The target is an XRE family transcriptional regulator from Coriobacteriia: MKYFEIGQRIRRYRKACGLSQEALAGRVGISVTHMSHIETGNTKLSLPVLAKIADELSVGVDALLSDAPKPDKAVLSAEVQEILDSFEANELPVAIEVLRALRNALAKQRD

The starting antibody Fv, numbered sequentially along each chain: VH: EVQLQESGPSLVKPSQTLSLTCSVTGVSITNKERNWIRKFPGNKFEYMGYIYDDGSTNYNPSLKSRISFTRDTSKNQFYLKLNSVTTEDTATYYCAIGPGAIWGAGTTVTVSS VL: DVVMTQSPVSLPVSLGDQASISCRSSQSLVNSDGNTFLHWFLQKPGQSPKLLIYKVSNRASGVPDRFSGSGSGTDFTFKISRVEAEDLGVYFCFQETHLPSTFGGGTKLEIK

Folding the sequences together gives this model.
């Protein structure tokens, strides 16, 4: 567990939300000093605190623990899954075949 | 009124583990640092670190290999263990809550053969 | 470690005088969000420390307004506008911006 990297991600998301350390600490229910030490990686923060921080920043805990999937692929993956879920089971092979054909056509174009 | 009281041995032999208890009485204070601080002969303070209500810990790096904090929220107590003590660990040990807003009375621990 | 240097080491005063104590840190105590975790304590003889000022200039609950703190960056000042007999003791600055948190060496306030 690399607490420094977790702290940097917390700070990045917090600043993106426009929150001061005091504001986030207040929402989580911890002291501003404890928040500051979490962000600098100097505290072995607990899972309950990490979960509260993630919730207040409207991100998943996984986004704080490691690099998230690239946003463009993560967003597209969720949309693709939604589309795939709309097909009947007997229709899925056709959908996959179309995607394979598109991948192959695009690969040929790049050559 | 919130009060803190340190308890534990006043004499510990070298190489042994020092174990101290901080008992908190009065109104329960949550979501604040539970700190350990010691004052050496010669009036020099050393901050040892804290444990938070959620189990998060912060240790002075000079002590990190020897020190551990735990707590028991049901007893309103938190604890210090310091392994492998030497005569240089002789000090008055204090517990404190928050940014030092409330301190215990302190307990003097002598490490001697 | 951040070294906290207090001056003077001993400060003799008459009752009613202003007292001023300096605390200098070996590096800035301002964190990346602009917070400065610099505090002042008084330890009276035979007693445990008592918090007087937190985050540079905020008086702790129940602390008289004759006590004040100021400063920024690396230079901090604690003042008593009118010294009273119960102010006797040793004053410490303490920083927790940088780990390990560190105390100053203390300033003994003595009544003449």
């Amino acid at each position: 567990m690399k607490y420094f990297e977790i702290g940097q991600r917390i700070r990045r998301y917090r600043k993106a939300c426009g929150l001061s350390q005091e504001a986030l600490a207040g929402r989580v229910g911890i002291s501003v000093t404890h928040m500051s030490h979490i962000e600098t990686g100097n505290t072995k923060l607990s899972l309950p605190v990490l979960a509260k921080i993630a919730d207040e920043l409207s991100v998943g805990v996984d986004a704080l623990l490691s690099d998230a999937p690239k946003p463009d692929k993560a967003v597209l993956s969720a949309e693709v899954q939604e589309i795939l879920d709309s097909f009947e089971a007997n229709e899925l092979p056709v959908a996959i075949e179309v995607l394979r054909a598109l991948r192959n056509a695009l690969a040929k174009q790049r050559d | 009124e919130v009060q803190l009281q340190e308890s534990g041995p006043s004499l510990v032999k070298p190489s042994q583990t020092l174990s101290l208890t901080c008992s908190v009485t009065g109104v329960s204070i949550t979501n604040k640092e539970r700190n350990w601080i010691r004052k050496f002969p010669g009036n020099k303070f050393e901050y040892m670190g804290y444990i938070y209500d959620d189990g998060s810990t912060n240790y002075n790096p000079s002590l990190k290999s020897r020190i551990s904090f735990t707590r028991d929220t049901s007893k309103n107590q938190f604890y210090l263990k310091l392994n492998s003590v030497t005569t240089e660990d002789t000090a008055t040990y204090y517990c404190a809550i928050g940014p030092g807003a409330i301190w215990g009375a302190g307990t003097t621990v002598t490490v001697s053969s | 470690d951040v070294v906290m240097t207090q001056s003077p080491v001993s400060l003799p005063v008459s009752l009613g005088d202003q007292a001023s104590i300096s605390c200098r840190s070996s590096q800035s105590l301002v964190n990346s969000d602009g917070n400065t975790f610099l505090h002042w304590f008084l330890q009276k003889p035979g007693q445990s420390p008592k918090l007087l000022i937190y985050k540079v200039s905020n008086r702790a609950s129940g602390v008289p307004d004759r006590f004040s703190g100021s400063g920024s960056g690396t230079d901090f000042t604690f003042k008593i506008s009118r010294v009273e007999a119960e102010d006797l003791g040793v004053y410490f600055c303490f920083q927790e911006t940088h780990l390990p948190s560190t105390f100053g060496g203390g300033t003994k306030l003595e009544i003449k």

All structures and binding changes here come from computation on predicted interfaces, not from measurement.

## Design 1

What happens with VH E33Y and VL S32E/E96I?

Result: The design comes out behind in the prediction and is dropped. Originally, VH E33 hydrogen-bonds to target S31, VL S32 bonds to target R11, and VL E96 contacts target T33 and H37. The variant has no reliable placement, so the contacts cannot show which mutation hurts.

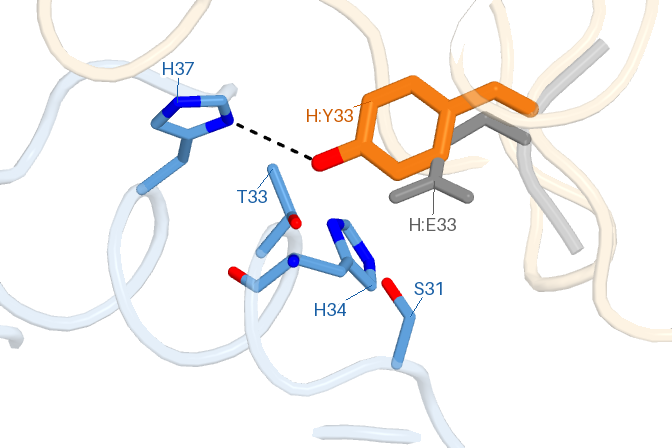
VH E33Y near target S31, T33, H34 and H37, with the old side chain gray, the new one orange and target residues blue. The close-ups each come from a single predicted structure, whose polar contacts are dashed; the description keeps to bonds found in a majority of the models.

## Design 2

How does VL L99N fare in CDR-L3?

Result: The modelled interaction gets stronger, making this the working design. Leucine rests against target H37 and N42, whereas asparagine keeps only N42. Elsewhere, VH D54 gains a hydrogen bond to target H34, so the benefit may be partly indirect.

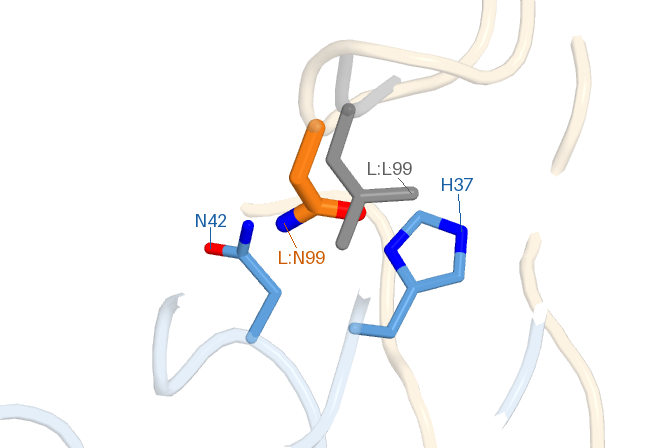
VL L99N beside target H37 and N42.

## Design 3

What does VH Y52I/G55I/S56D do in CDR-H2?

Result: It is strongly disfavored by the calculation. VH I52 still touches target H34 but loses tyrosine's contact with I30 and bond to the S31 backbone. VH D56 bonds to target H34 in place of the S46 backbone, while VH I55 leans on S46. The whole binder shifts, and no single mutation can be blamed.

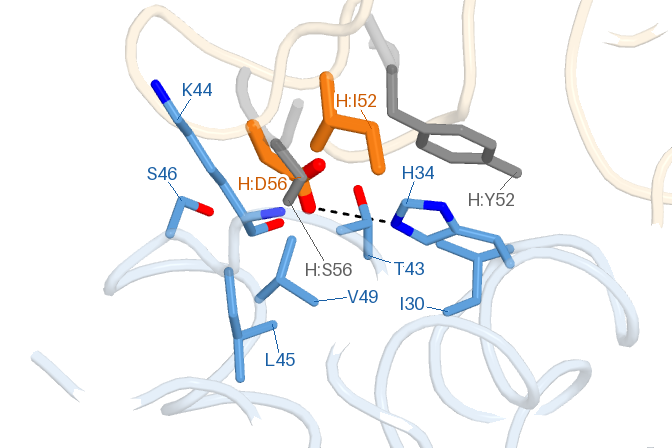
VH Y52I/S56D with target residues including I30, H34, L45 and S46.

## Design 4

What if VH Y50F removes a hydroxyl from CDR-H2?

Result: The modelled interaction gets much weaker. The tyrosine lies against target H34 and H37 and hydrogen-bonds to H34 and T43. Phenylalanine cannot make those bonds, a plausible cause, although the variant's position is uncertain.

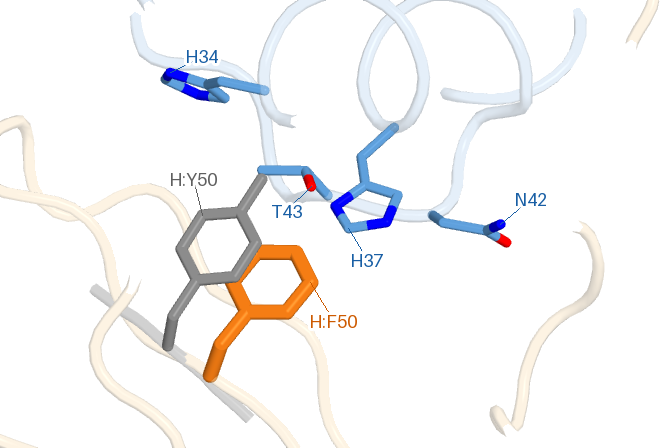
VH Y50F near target H34, H37, N42 and T43.

## Design 5

How does CDR-H1 respond to VH N31D?

Result: This design falls far behind in the prediction. Asparagine hydrogen-bonds to the backbone of target G29. Aspartate adds a charge and cannot donate a hydrogen bond, which may suit that backbone poorly, but no dependable structure confirms this.

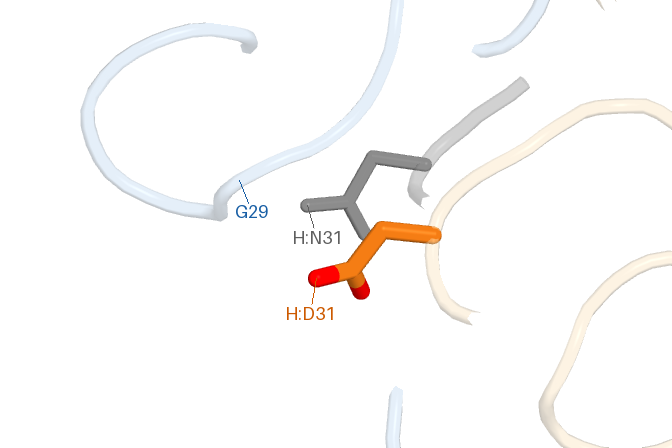
VH N31D overlaid on the earlier design's pose, beside target G29.

## Design 6

What about VH T57P in CDR-H2?

Result: The calculation heavily disfavors it. VH T57 makes a backbone-to-backbone hydrogen bond with target K44. Proline lacks an amide hydrogen and restricts the backbone, so it could disturb this pairing, though the model settles on no clear arrangement.

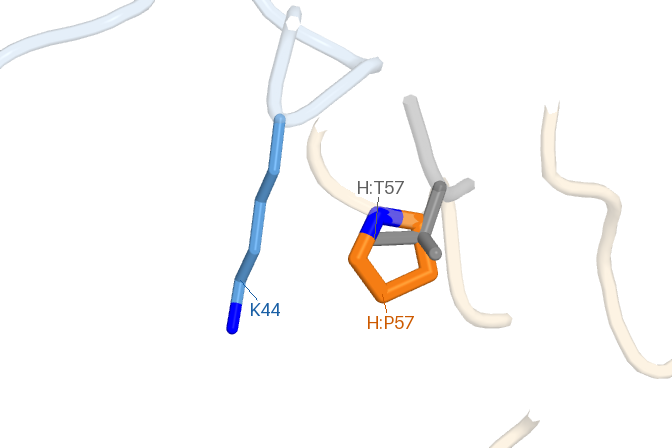
VH T57P overlaid on the earlier design's pose, beside target K44.

## Design 7

Where does VH D54S, in the same loop, lead?

Result: The design lands far behind in the prediction. Aspartate hydrogen-bonds to target H34, touches V49 and bonds through its own backbone to S46. Serine is shorter and uncharged, so it may fail to engage the histidine. Without a trustworthy placement, that remains an inference.

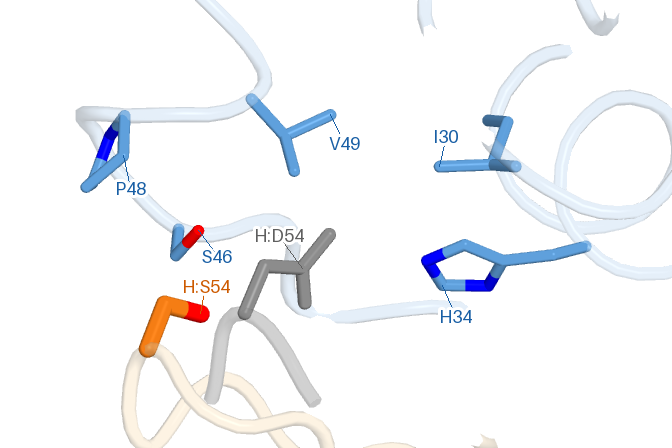
VH D54S overlaid on the earlier design's pose, near target H34, S46 and V49.

## Design 8

What is the effect of VH T57N?

Result: The modelled interaction gets much weaker. Asparagine could in principle keep the backbone bond to target K44, so proline's peculiarities cannot explain both outcomes at this position. Threonine's branched side chain may support the local shape, a tentative idea since this variant also lacks a reliable placement.

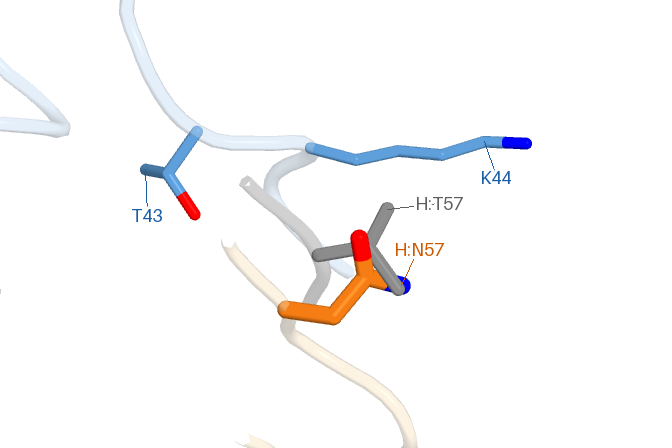
VH T57N near target T43 and K44.

## Design 9

How do VH G100Q and VL N31D/N99L behave together?

Result: They are strongly disfavored by the calculation. VH G100, in CDR-H3, has no consistent target contact, while VL N31, in CDR-L1, hydrogen-bonds to target Q21 and S36. VL N99L undoes the earlier gain beside target N42. The new complex is too uncertain to separate these effects.

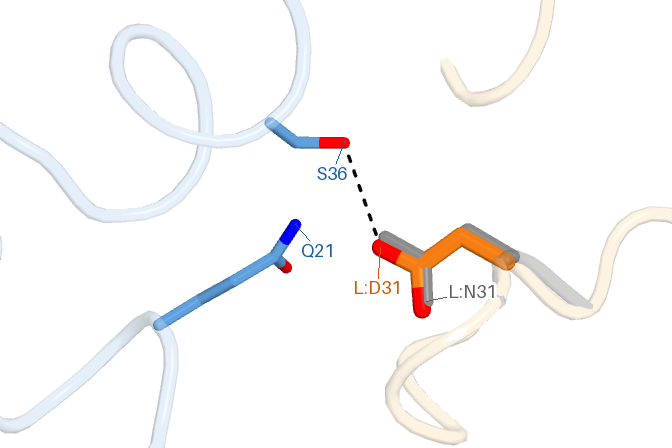
VL N31D beside target Q21 and S36.

## Design 10

What comes of VH Y50F/G55D/S56F?

Result: The combination comes out behind in the prediction. VH F50 touches target H34 without tyrosine's hydrogen bonds, and VH D55 rests on target S46. VH F56 trades serine's bond to the target S46 backbone for contact with H34, I38 and V49. The binder shifts, and VH Y52 loses its hold on target S31 and H34. The added contacts apparently do not repay the losses.

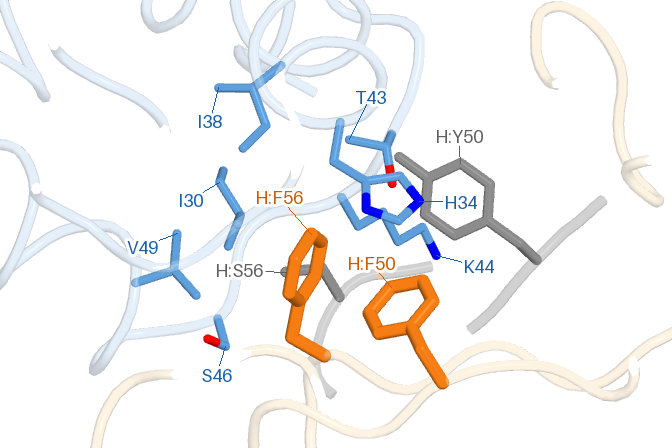
VH Y50F/S56F with target residues including H34, I38, T43 and V49.

## Design 11

How does a larger ring, VH Y52W, fare?

Result: The modelled interaction gets weaker. Tryptophan lies against target I30, S31 and H34 but lacks tyrosine's hydrogen bond to the S31 backbone, and VH D54 loses its bond to target H34. Isoleucine also gave up the S31 bond, which suggests that tyrosine's hydroxyl matters here.

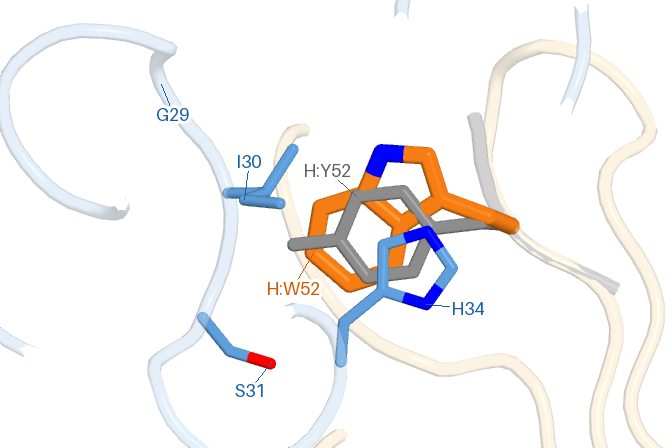
VH Y52W near target G29, I30, S31 and H34.

## Design 12

What happens when VH D54E lengthens the acidic side chain?

Result: It comes out far ahead in the prediction and joins VL L99N in the working design. Glutamate keeps aspartate's contacts with target H34, S46 and V49 and adds a side-chain hydrogen bond to S46. The extra methylene probably lets the carboxylate reach both polar partners, which fits the poor showing of the short, neutral serine.

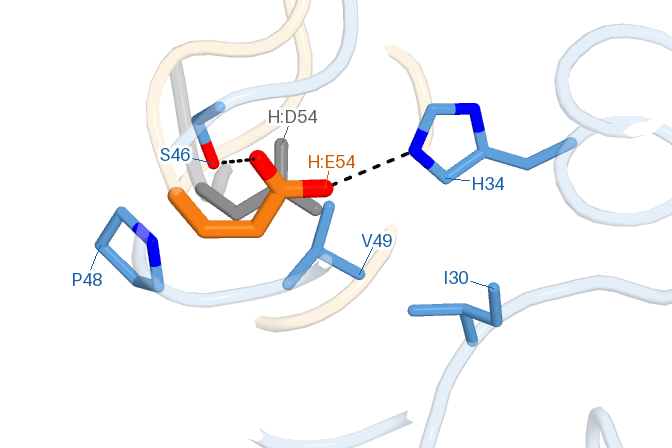
VH D54E with target residues including H34, S46 and V49.

## Design 13

What do VH N31S/N58L and VL N35H change?

Result: The calculation favors them, and all three enter the working design. VH L58 exchanges a hydrogen bond to the target N42 backbone for packing against H37, N42 and T43. VL H35 swaps a bond to target Q21 for contact with the nonpolar V32. VH S31 gives up the bond to target G29 and only grazes that loop.

Elsewhere, VH Y52 and S56 gain bonds to target S31 and S46, respectively, while VH Y50 and E54 lose theirs to target T43 and H34. Better packing may drive the gain, but no mutation can claim it alone.

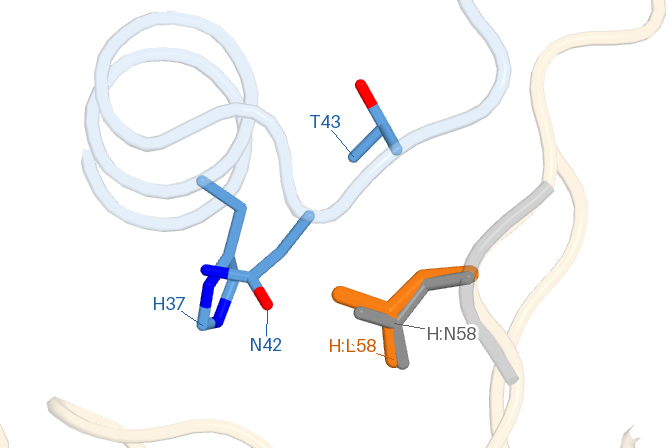
VH N58L beside target H37, N42 and T43.

## Design 14

What about VL E96V in CDR-L3?

Result: The prediction is essentially level, and the working design keeps glutamate. Both residues rest on target T33 and hydrogen-bond to H37 through their own backbone, so the charge seems to contribute little.

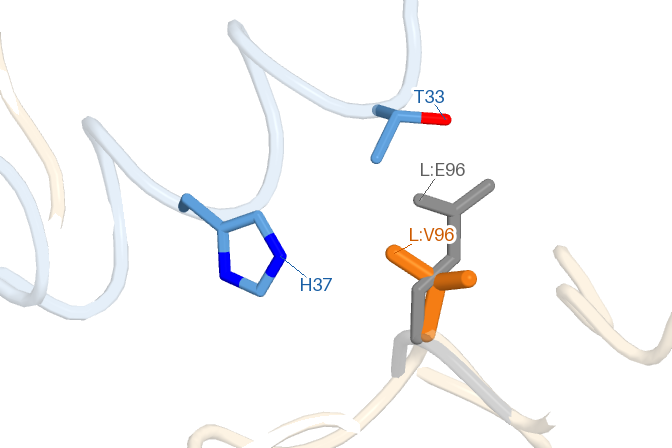
VL E96V beside target T33 and H37.

## Design 15

What if VH S31N/E54D and VL H35N restore three starting residues?

Result: The modelled interaction gets weaker. VH N31 and VL N35 recover their bonds to target G29 and Q21, respectively, but the V32 contact disappears. VH D54 bonds to target S46 only through its backbone, and VH Y52 loses its bond to the target S31 side chain. The shorter acid is a likely contributor given Design 12, though this design does not isolate it.

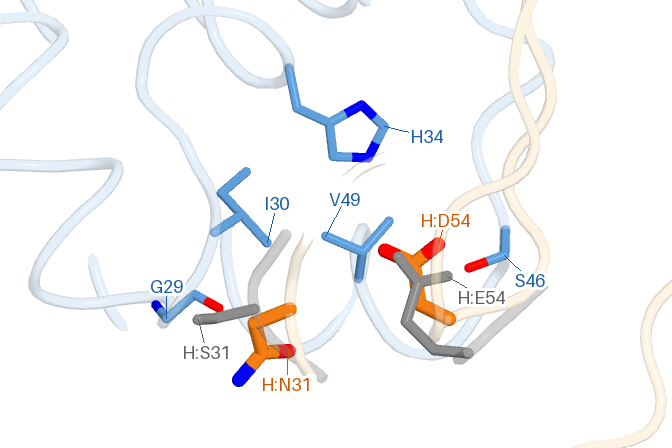
VH S31N/E54D with target residues including G29, H34, S46 and V49.

## The final design

Design 13 is the best overall. It carries VH N31S/D54E/N58L and VL N35H/L99N, has a confidently modelled interface and comes out far ahead of the start in the prediction.

Its sequence: VH: EVQLQESGPSLVKPSQTLSLTCSVTGVSITSKERNWIRKFPGNKFEYMGYIYDEGSTLYNPSLKSRISFTRDTSKNQFYLKLNSVTTEDTATYYCAIGPGAIWGAGTTVTVSS VL: DVVMTQSPVSLPVSLGDQASISCRSSQSLVNSDGHTFLHWFLQKPGQSPKLLIYKVSNRASGVPDRFSGSGSGTDFTFKISRVEAEDLGVYFCFQETHNPSTFGGGTKLEIK

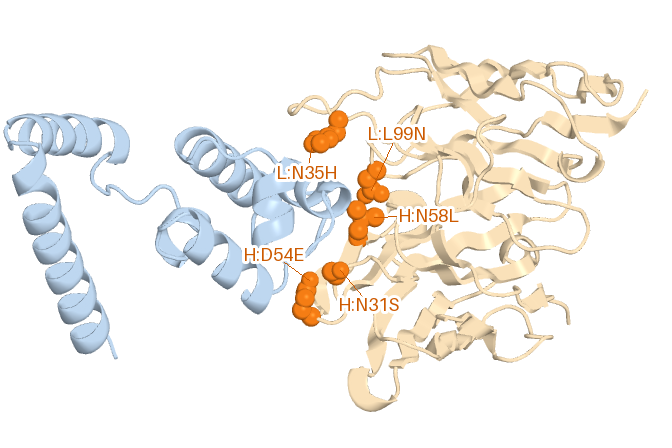
The whole final complex, with the target pale blue, the binder pale orange and side chains that differ from the start as orange spheres.

## What this target wants

The predictions favor a closely fitted CDR-H2. The clearest gain is glutamate at VH 54, long enough to hydrogen-bond to target S46 while touching V49. Tyrosines are preferred at VH 50 and 52, where they offer both rings and hydroxyls to target I30, S31 and H34. VH S56 bonds to target S46, and threonine is preferred at VH 57, whose backbone pairs with target K44.

On the light chain, VL N31, S32 and D33 supply polar contacts to target R11, R14, Q21 and S36, including a salt bridge to R14, while VL F37 covers target V32, T33 and S36. None was tested alone. Asparagine is favored over leucine at VL 99, and VH S31, VH L58 and VL H35 are favored as a group. VL 96 accepts glutamate or valine.

The calculations argue against aspartate at VH 31, serine at VH 54, proline or asparagine at VH 57, and replacements that strip the hydroxyl from VH 50 or 52. Both triple mutations within CDR-H2 shift the binder and weaken the predicted interaction, so changes that preserve this loop's placement look the more promising.